Scientist: The starting design is a nanobody against a fungal glycolipid transfer protein domain-containing protein.

Target: MTRANSLEHLSRTIAIMPDFFDNLRRSYVDVSIDESGINTAEFLEASEGLVSMFDLIGSAAFSVVQKDMTGNVKKIRDRQLAHPSTSMTLESLVENEVKEKNRTATQGLLWLTRGLSFTAAALRRNVDNSAEELSTSFTKAYESTLRKHHSMLVRPVFSLAMKACPYRKDFYEKLGSDQAKVQQQLQQWLGALEKIVASLNVFYEKTQYGKGL

Nanobody, numbered sequentially along the chain: QVQLVESGGGSVQAGGSLRLSCAASGKISSFEFVGWFRQAPGKEREGVAALYISLDATYYADSVKGRFTVSLDNAKNTVYLQMNSLKPEDTALYYCAADRSVVNLGLTTKNMDYWGQGTQVTVSA

Computed backbone of the complex, before any changes:
Amino acid sequence: MTRANSLEHLSRTIAIMPDFFDNLRRSYVDVSIDESGINTAEFLEASEGLVSMFDLIGSAAFSVVQKDMTGNVKKIRDRQLAHPSTSMTLESLVENEVKEKNRTATQGLLWLTRGLSFTAAALRRNVDNSAEELSTSFTKAYESTLRKHHSMLVRPVFSLAMKACPYRKDFYEKLGSDQAKVQQQLQQWLGALEKIVASLNVFYEKTQYGKGL
Amino acid sequence: QVQLVESGGGSVQAGGSLRLSCAASGKISSFEFVGWFRQAPGKEREGVAALYISLDATYYADSVKGRFTVSLDNAKNTVYLQMNSLKPEDTALYYCAADRSVVNLGLTTKNMDYWGQGTQVTVSA
Repeated sequence: MTRANSLEHLSRTIAIMPDFFDNLRRSYVDVSIDESGINTAEFLEASEGLVSMFDLIGSAAFSVVQKDMTGNVKKIRDRQLAHPSTSMTLESLVENEVKEKNRTATQGLLWLTRGLSFTAAALRRNVDNSAEELSTSFTKAYESTLRKHHSMLVRPVFSLAMKACPYRKDFYEKLGSDQAKVQQQLQQWLGALEKIVASLNVFYEKTQYGKGL
Repeated sequence: QVQLVESGGGSVQAGGSLRLSCAASGKISSFEFVGWFRQAPGKEREGVAALYISLDATYYADSVKGRFTVSLDNAKNTVYLQMNSLKPEDTALYYCAADRSVVNLGLTTKNMDYWGQGTQVTVSA
């Protein structure tokens, strides 16, 4: 009883060890969305979690993308902190900013959404194609998402980044030791991210607030 | 606020060389992108050369590859464009530009955080 209980306790402890998704302060799954829009504070917290995932990729060009996303999160958060009562949702934050002839956070959210769309497309492709390496997944995602928004001066940066992606196996092992759990968590998290990105893309298309940004 | 000030422009004969300087009032290493653009009369502004700071990588337009070299002096907070084997086609107003982000650099230059005033380069046949 005592030795068997000790092994059972250790087995239970190992089975519940946190992985990357367990350690997120906020999952995209837990970002509130209602008729007024996407909750600003929760979205920003979840987006900081995604930025930390790029540390697992370890490519120098993804460090550049990571810094860019962090800067865009800061633009949005600075607006929220300055105008808390009108910034409860991302949509409200943007609508009130544009009335002031200021586009800092609006631009930040537009480009953050583009970066998130790129990331979501890459991860969706990799999840759906289990034999595909991350370098291929991110390269194809870049071509279908960000490339059209980039000049000839920016595009070579992403070429360099794609060559330095980790092997698929190594990346997923860094997410956690229980691969079945990691895959389930990634699927749920990615589905939520895709929904948020789609909603923001529709918002910018309908309103044209991102035009020229 | 960061100010960018170009210098080193002037007139030269074809085949000659010039070195442009772009002095920054803020810390140049805080940027991800620093680049040189040019605009000839009646033409759109075009990218010429770029330095990607955190990557320590460079880019050159096809029209200037092998002739132009971009470099950074962190101690002097200055970006240089060495222009060799100049051609009359290189005649333009040259601008230094910088941005804290690479991803926000869209299909146009209007997303650039900072621009210099420009320095004229004139290359005689």

How does it sit?

Colleague: Every structure and binding effect here is computed rather than measured. The nanobody's Phe33, Phe37, Tyr52 and Tyr59 gather around the target's Leu153, and its Leu55 covers a neighboring hydrophobic patch. CDR3 hydrogen-bonds to the target's Asp68, Asn72 and His149–Ser151 loop, while Glu32 in CDR1 forms a salt bridge with the target's Lys67.

Scientist: Could N104S, in CDR3, weaken the interaction?

Colleague: Unlikely; it should strengthen it, and this becomes the template for the next round. Asparagine hydrogen-bonds to the target's Asn72 and rests against Trp111. Serine keeps both contacts and adds hydrogen bonds to Asp68, perhaps because its shorter side chain lets the loop settle closer.

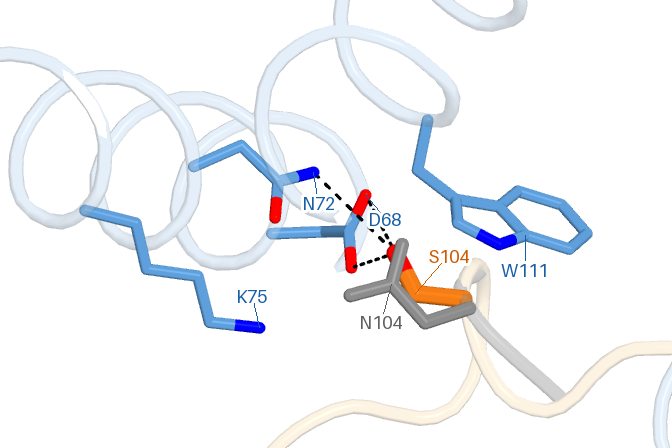
N104S near the target's Asp68, Asn72 and Trp111, with the old side chain gray, the new one orange and target residues blue. Throughout, dashed lines are the polar contacts of just the one model drawn; the description keeps to bonds found in a majority of the models.

Scientist: Does L105R, next along the loop, sacrifice binding strength?

Colleague: Yes, predicted strength drops, so the template stands. Leucine lies against the target's Val154, whereas arginine meets Gln107 and brings positive charge near Lys75. Repulsion may unsettle the loop, as the nanobody's Ser104 loses its bond to the target's Asn72.

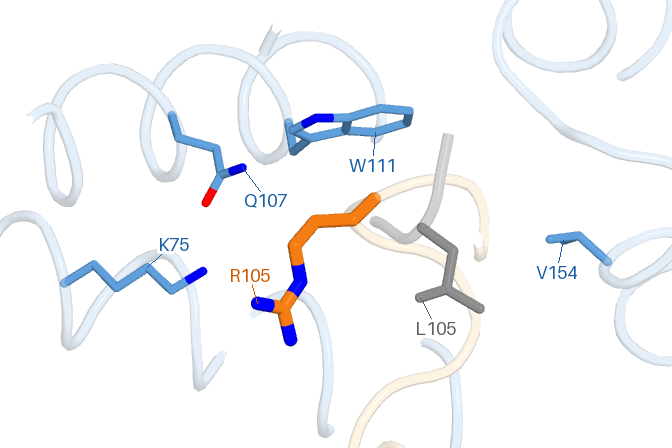
L105R with the target's Lys75, Gln107 and Val154.

Scientist: True or false: L105G would cost the nanobody some binding.

Colleague: False; it gains greatly in the predictions and becomes the template. Glycine gives up the target's Val154 and only grazes Trp111 and His149. However, the nanobody's Gly106 and Leu107 gain backbone hydrogen bonds to the target's Ser151, and Leu107 leaves His149 for Leu153. Glycine's flexibility probably allows this rearrangement.

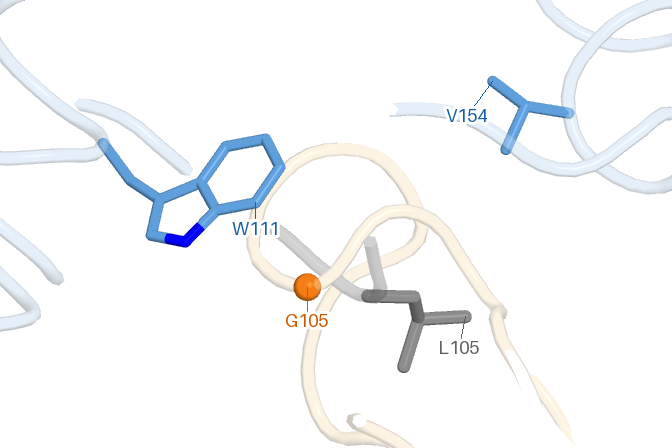
L105G with the target's Trp111 and Val154.

Scientist: Does pairing G106N with L107T, also in CDR3, compromise binding relative to the template?

Colleague: Yes, severely by prediction, so neither is kept. The original pair bonds to the target's Ser151, with leucine covering Leu153 and Val154. Asparagine now touches Val154, threonine merely brushes Trp111 and His149, and the Ser151 bonds disappear. Either substitution could be responsible.

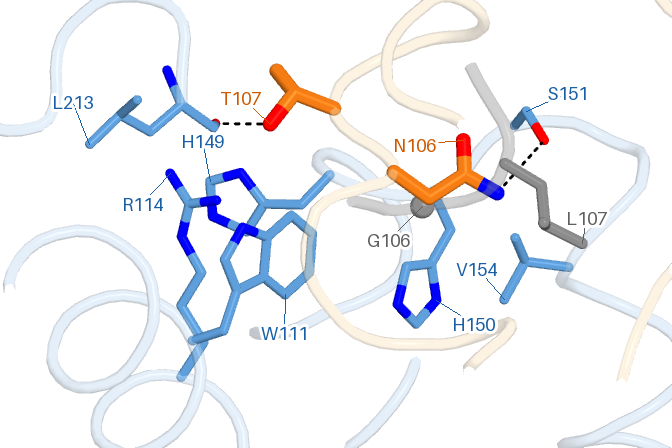
G106N and L107T near the target's His149, Ser151 and Val154.

Scientist: What happens when CDR3 carries V103T?

Colleague: Binding probably deteriorates sharply, and valine stays. It nestles against the target's Val65, Asp68 and Phe158, with a backbone hydrogen bond to His150. Threonine is similar in shape but makes only faint contact with Asp68 and Val154. Its hydroxyl likely suits this largely nonpolar spot poorly.

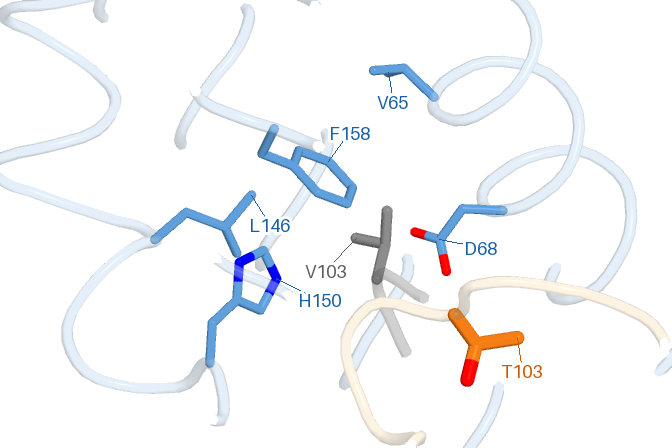
V103T with the target's Val65, Asp68, His150 and Phe158.

Scientist: Suppose T108V were introduced into CDR3. What would happen?

Colleague: Binding would probably weaken greatly, so the template is unchanged. Threonine only skims the target's His149 and Ser151, yet with valine the nanobody has no reliable modelled position. Such light contacts don't explain that, though a polar side chain may be needed here.

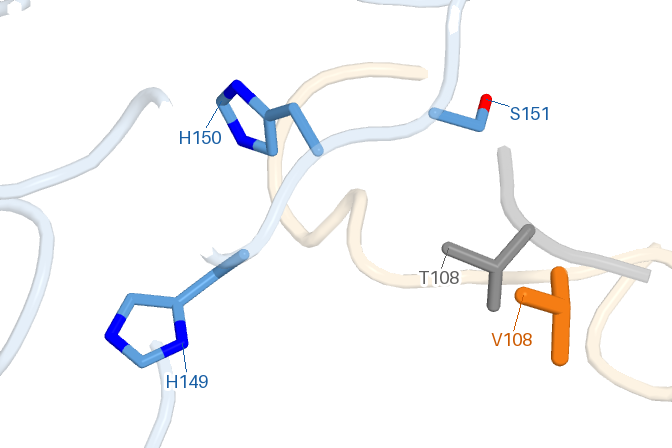
T108V beside the target's His149, His150 and Ser151.

Scientist: Could F33V in CDR1, together with L55M in CDR2, weaken the interaction?

Colleague: Yes, it likely weakens it badly, and both are dropped. Phenylalanine presses on the target's Leu153, and leucine on Ala60, Ala61, Val64 and Val157. The variant yields no trustworthy complex. Valine may be too short or methionine too flexible, but their effects can't be separated.

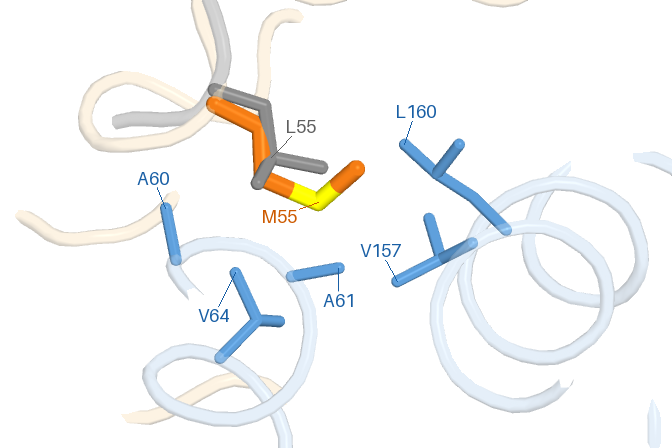
L55M with the target's Ala60, Ala61, Val64 and Val157.

Scientist: Does combining L55W and T108Q sacrifice strength?

Colleague: Yes, a great deal of predicted strength, and the template holds. Again the nanobody's placement is uncertain. Tryptophan may be too bulky for leucine's patch, although glutamine simultaneously replaces the threonine beside the target's His149 and Ser151.

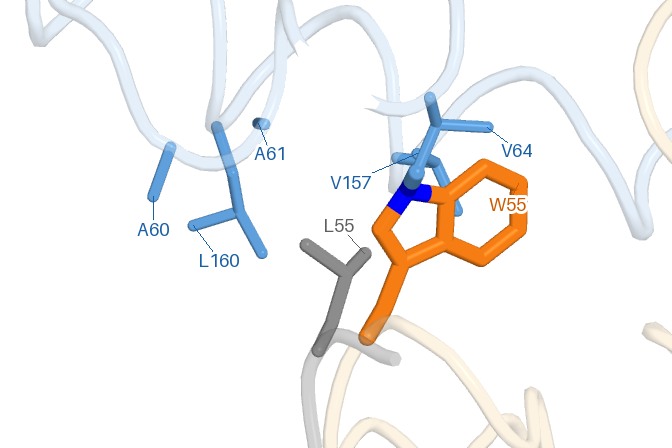
L55W with the target's Ala60, Val64, Val157 and Leu160.

Scientist: True or false: L55G alone would cost binding.

Colleague: True, much of the predicted binding is lost, with no dependable docking, so leucine remains. Glycine has no side chain to cover the target's Val64, Val157 and nearby alanines. This isolates position 55 and suggests that filling the patch matters.

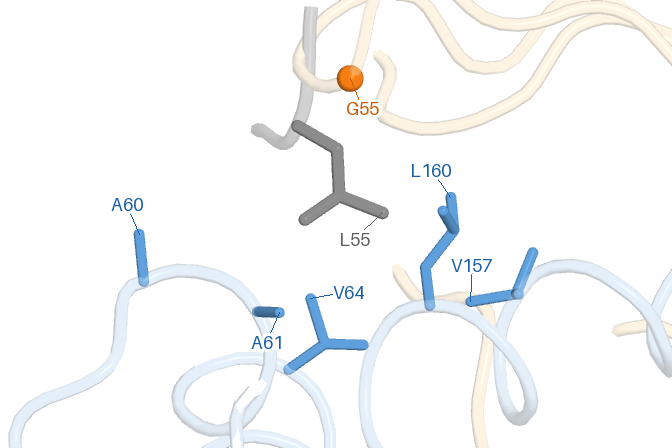
L55G with the target's Ala60, Ala61, Val64 and Val157.

Scientist: Do V103A and G106E together compromise binding?

Colleague: Yes, they are expected to compromise it heavily, and neither carries forward. Of valine's partners on the target, alanine retains only Asp68. Glutamate loses glycine's bonds to Ser151 and finds no lasting partner. The nanobody's Ser104 also loses hydrogen bonds. Reduced hydrophobic packing, a disturbed loop or both may be responsible.

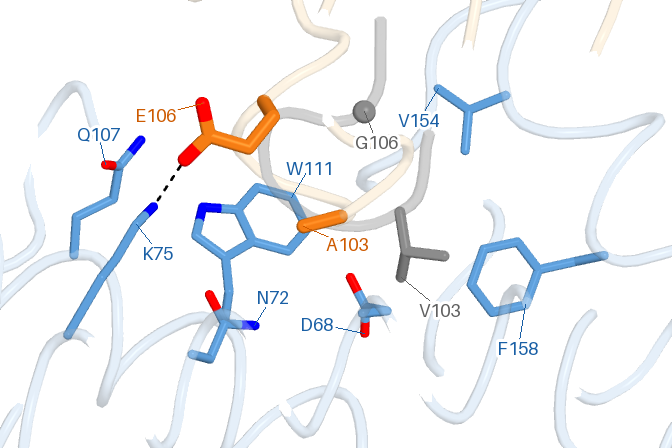
V103A and G106E near the target's Asp68, Val154 and Phe158.

Scientist: What happens with A57L in CDR2 plus D99S in CDR3?

Colleague: Binding probably improves, and the pair enters the template. Alanine scarcely reaches the target's Leu160, whereas leucine sits against Pro156, and the nanobody's Leu55 now contacts Leu160. Position 99 has no persistent target contact before or after. Broader hydrophobic coverage is a plausible cause, but an indirect contribution from serine can't be excluded.

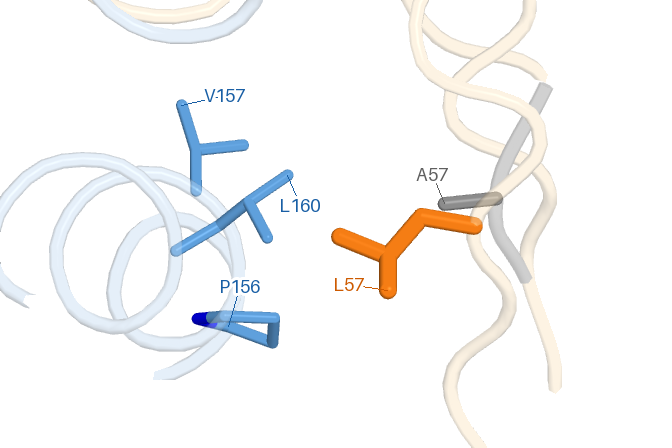
A57L with the target's Pro156, Val157 and Leu160.

Scientist: Suppose Y59L were introduced into CDR2. How would binding respond?

Colleague: It would probably weaken substantially, so tyrosine stays. Tyrosine lies on the target's Leu153. Leucine touches both Leu153 and Pro156, but the nanobody shifts, and its Phe33 and Phe37 lose hold of the target's Leu153. The ring may help keep that aromatic cluster aligned.

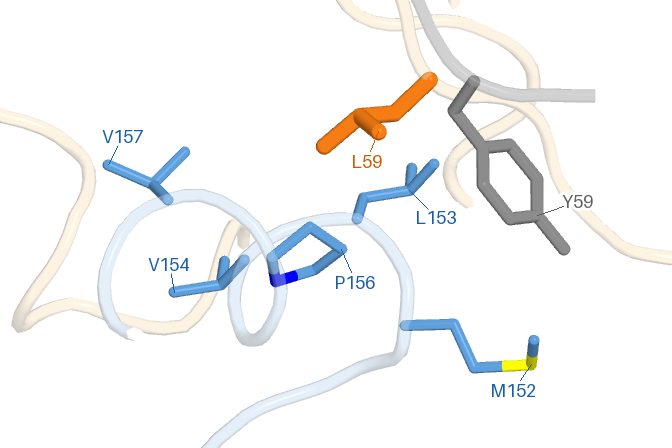
Y59L with the target's Met152, Leu153 and Pro156.

Scientist: Could T108Q by itself weaken the interaction?

Colleague: Unlikely; it should stay similar, and the template keeps threonine. Glutamine replaces a glancing contact with a hydrogen bond to the backbone of the target's His149, without a clear predicted gain. That fits a preference for polarity here. It also casts suspicion on tryptophan in the L55W and T108Q pair, although the template has since changed.

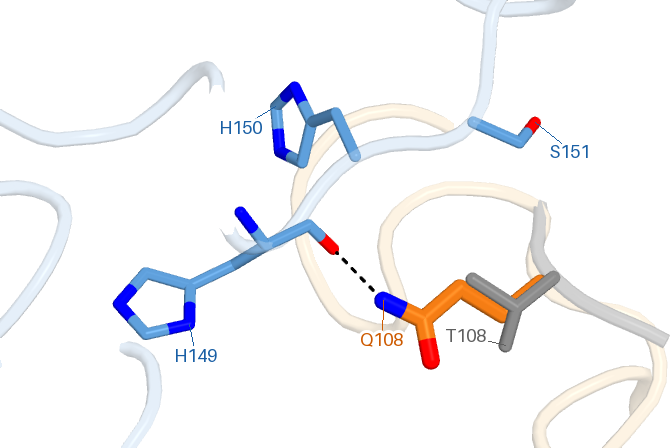
T108Q beside the target's His149, His150 and Ser151.

Scientist: Does Y52K, in CDR2, sacrifice binding strength?

Colleague: Yes, the predicted loss is large, and it is set aside. Tyrosine hydrogen-bonds to the backbone of the target's Leu153 and lies across Pro156 and Val157. With lysine, no convincing arrangement emerges. A flexible, charged chain probably can't reproduce that combination of ring and hydroxyl.

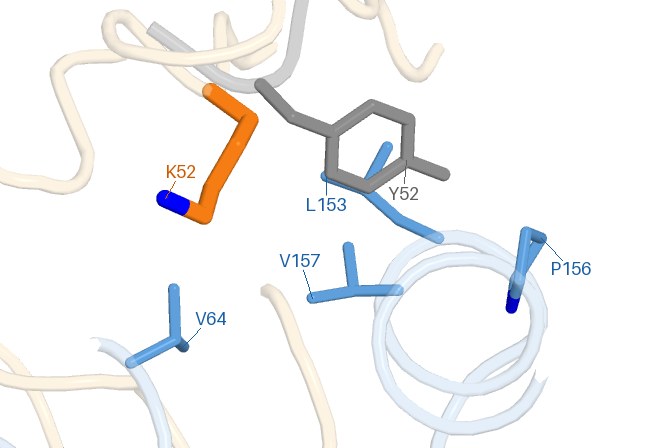
Y52K with the target's Leu153, Pro156 and Val157.

Scientist: True or false: Y52L, with V102F in CDR3, would cost binding.

Colleague: True, predicted binding falls steeply, so the template stands. Leucine lacks tyrosine's ring and hydroxyl, while phenylalanine may crowd the spot where valine meets the target's Val157. The modelled complex is too uncertain to show new contacts, and neither substitution can be singled out.

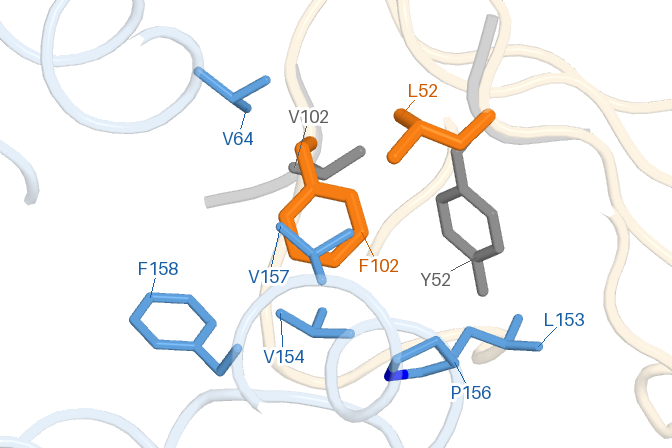
V102F and Y52L, laid onto the earlier design's pose, near the target's Leu153, Pro156 and Val157.

Scientist: Which design comes out best overall?

Colleague: The one carrying A57L, D99S, N104S and L105G. It is predicted to bind far better than the start, with a confidently modelled interface.

Final nanobody: QVQLVESGGGSVQAGGSLRLSCAASGKISSFEFVGWFRQAPGKEREGVAALYISLDLTYYADSVKGRFTVSLDNAKNTVYLQMNSLKPEDTALYYCAASRSVVSGGLTTKNMDYWGQGTQVTVSA

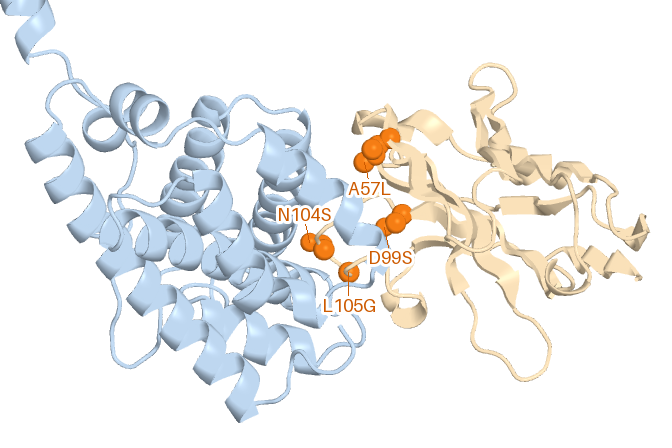
The final complex, with the target pale blue, the nanobody pale orange and side chains that differ from the start as orange spheres.

Scientist: So what does this target want from a binder?

Colleague: The predictions favor hydrophobic coverage supported by a hydrogen-bonded CDR3. The nanobody's aromatic Phe33, Phe37, Tyr52 and Tyr59 surround the target's Leu153. Leucine at 55 fills the patch around the target's Val64 and Val157, and leucine at 57, tried only alongside D99S, extends coverage to Pro156.

In CDR3, they favor nonpolar valine at 103 against the target's Val65 and Phe158, small polar serine at 104 for Asp68 and Asn72, and flexible glycine at 105. The nanobody's Gly106 and Leu107 then bond through their backbones to the target's Ser151, and position 108 accepts polar threonine or glutamine.

They argue against replacing the tyrosines at 52 and 59, stripping the side chain from 55, putting a hydroxyl at 103 or valine at 108, and placing positive charge at 105, near the target's Lys75.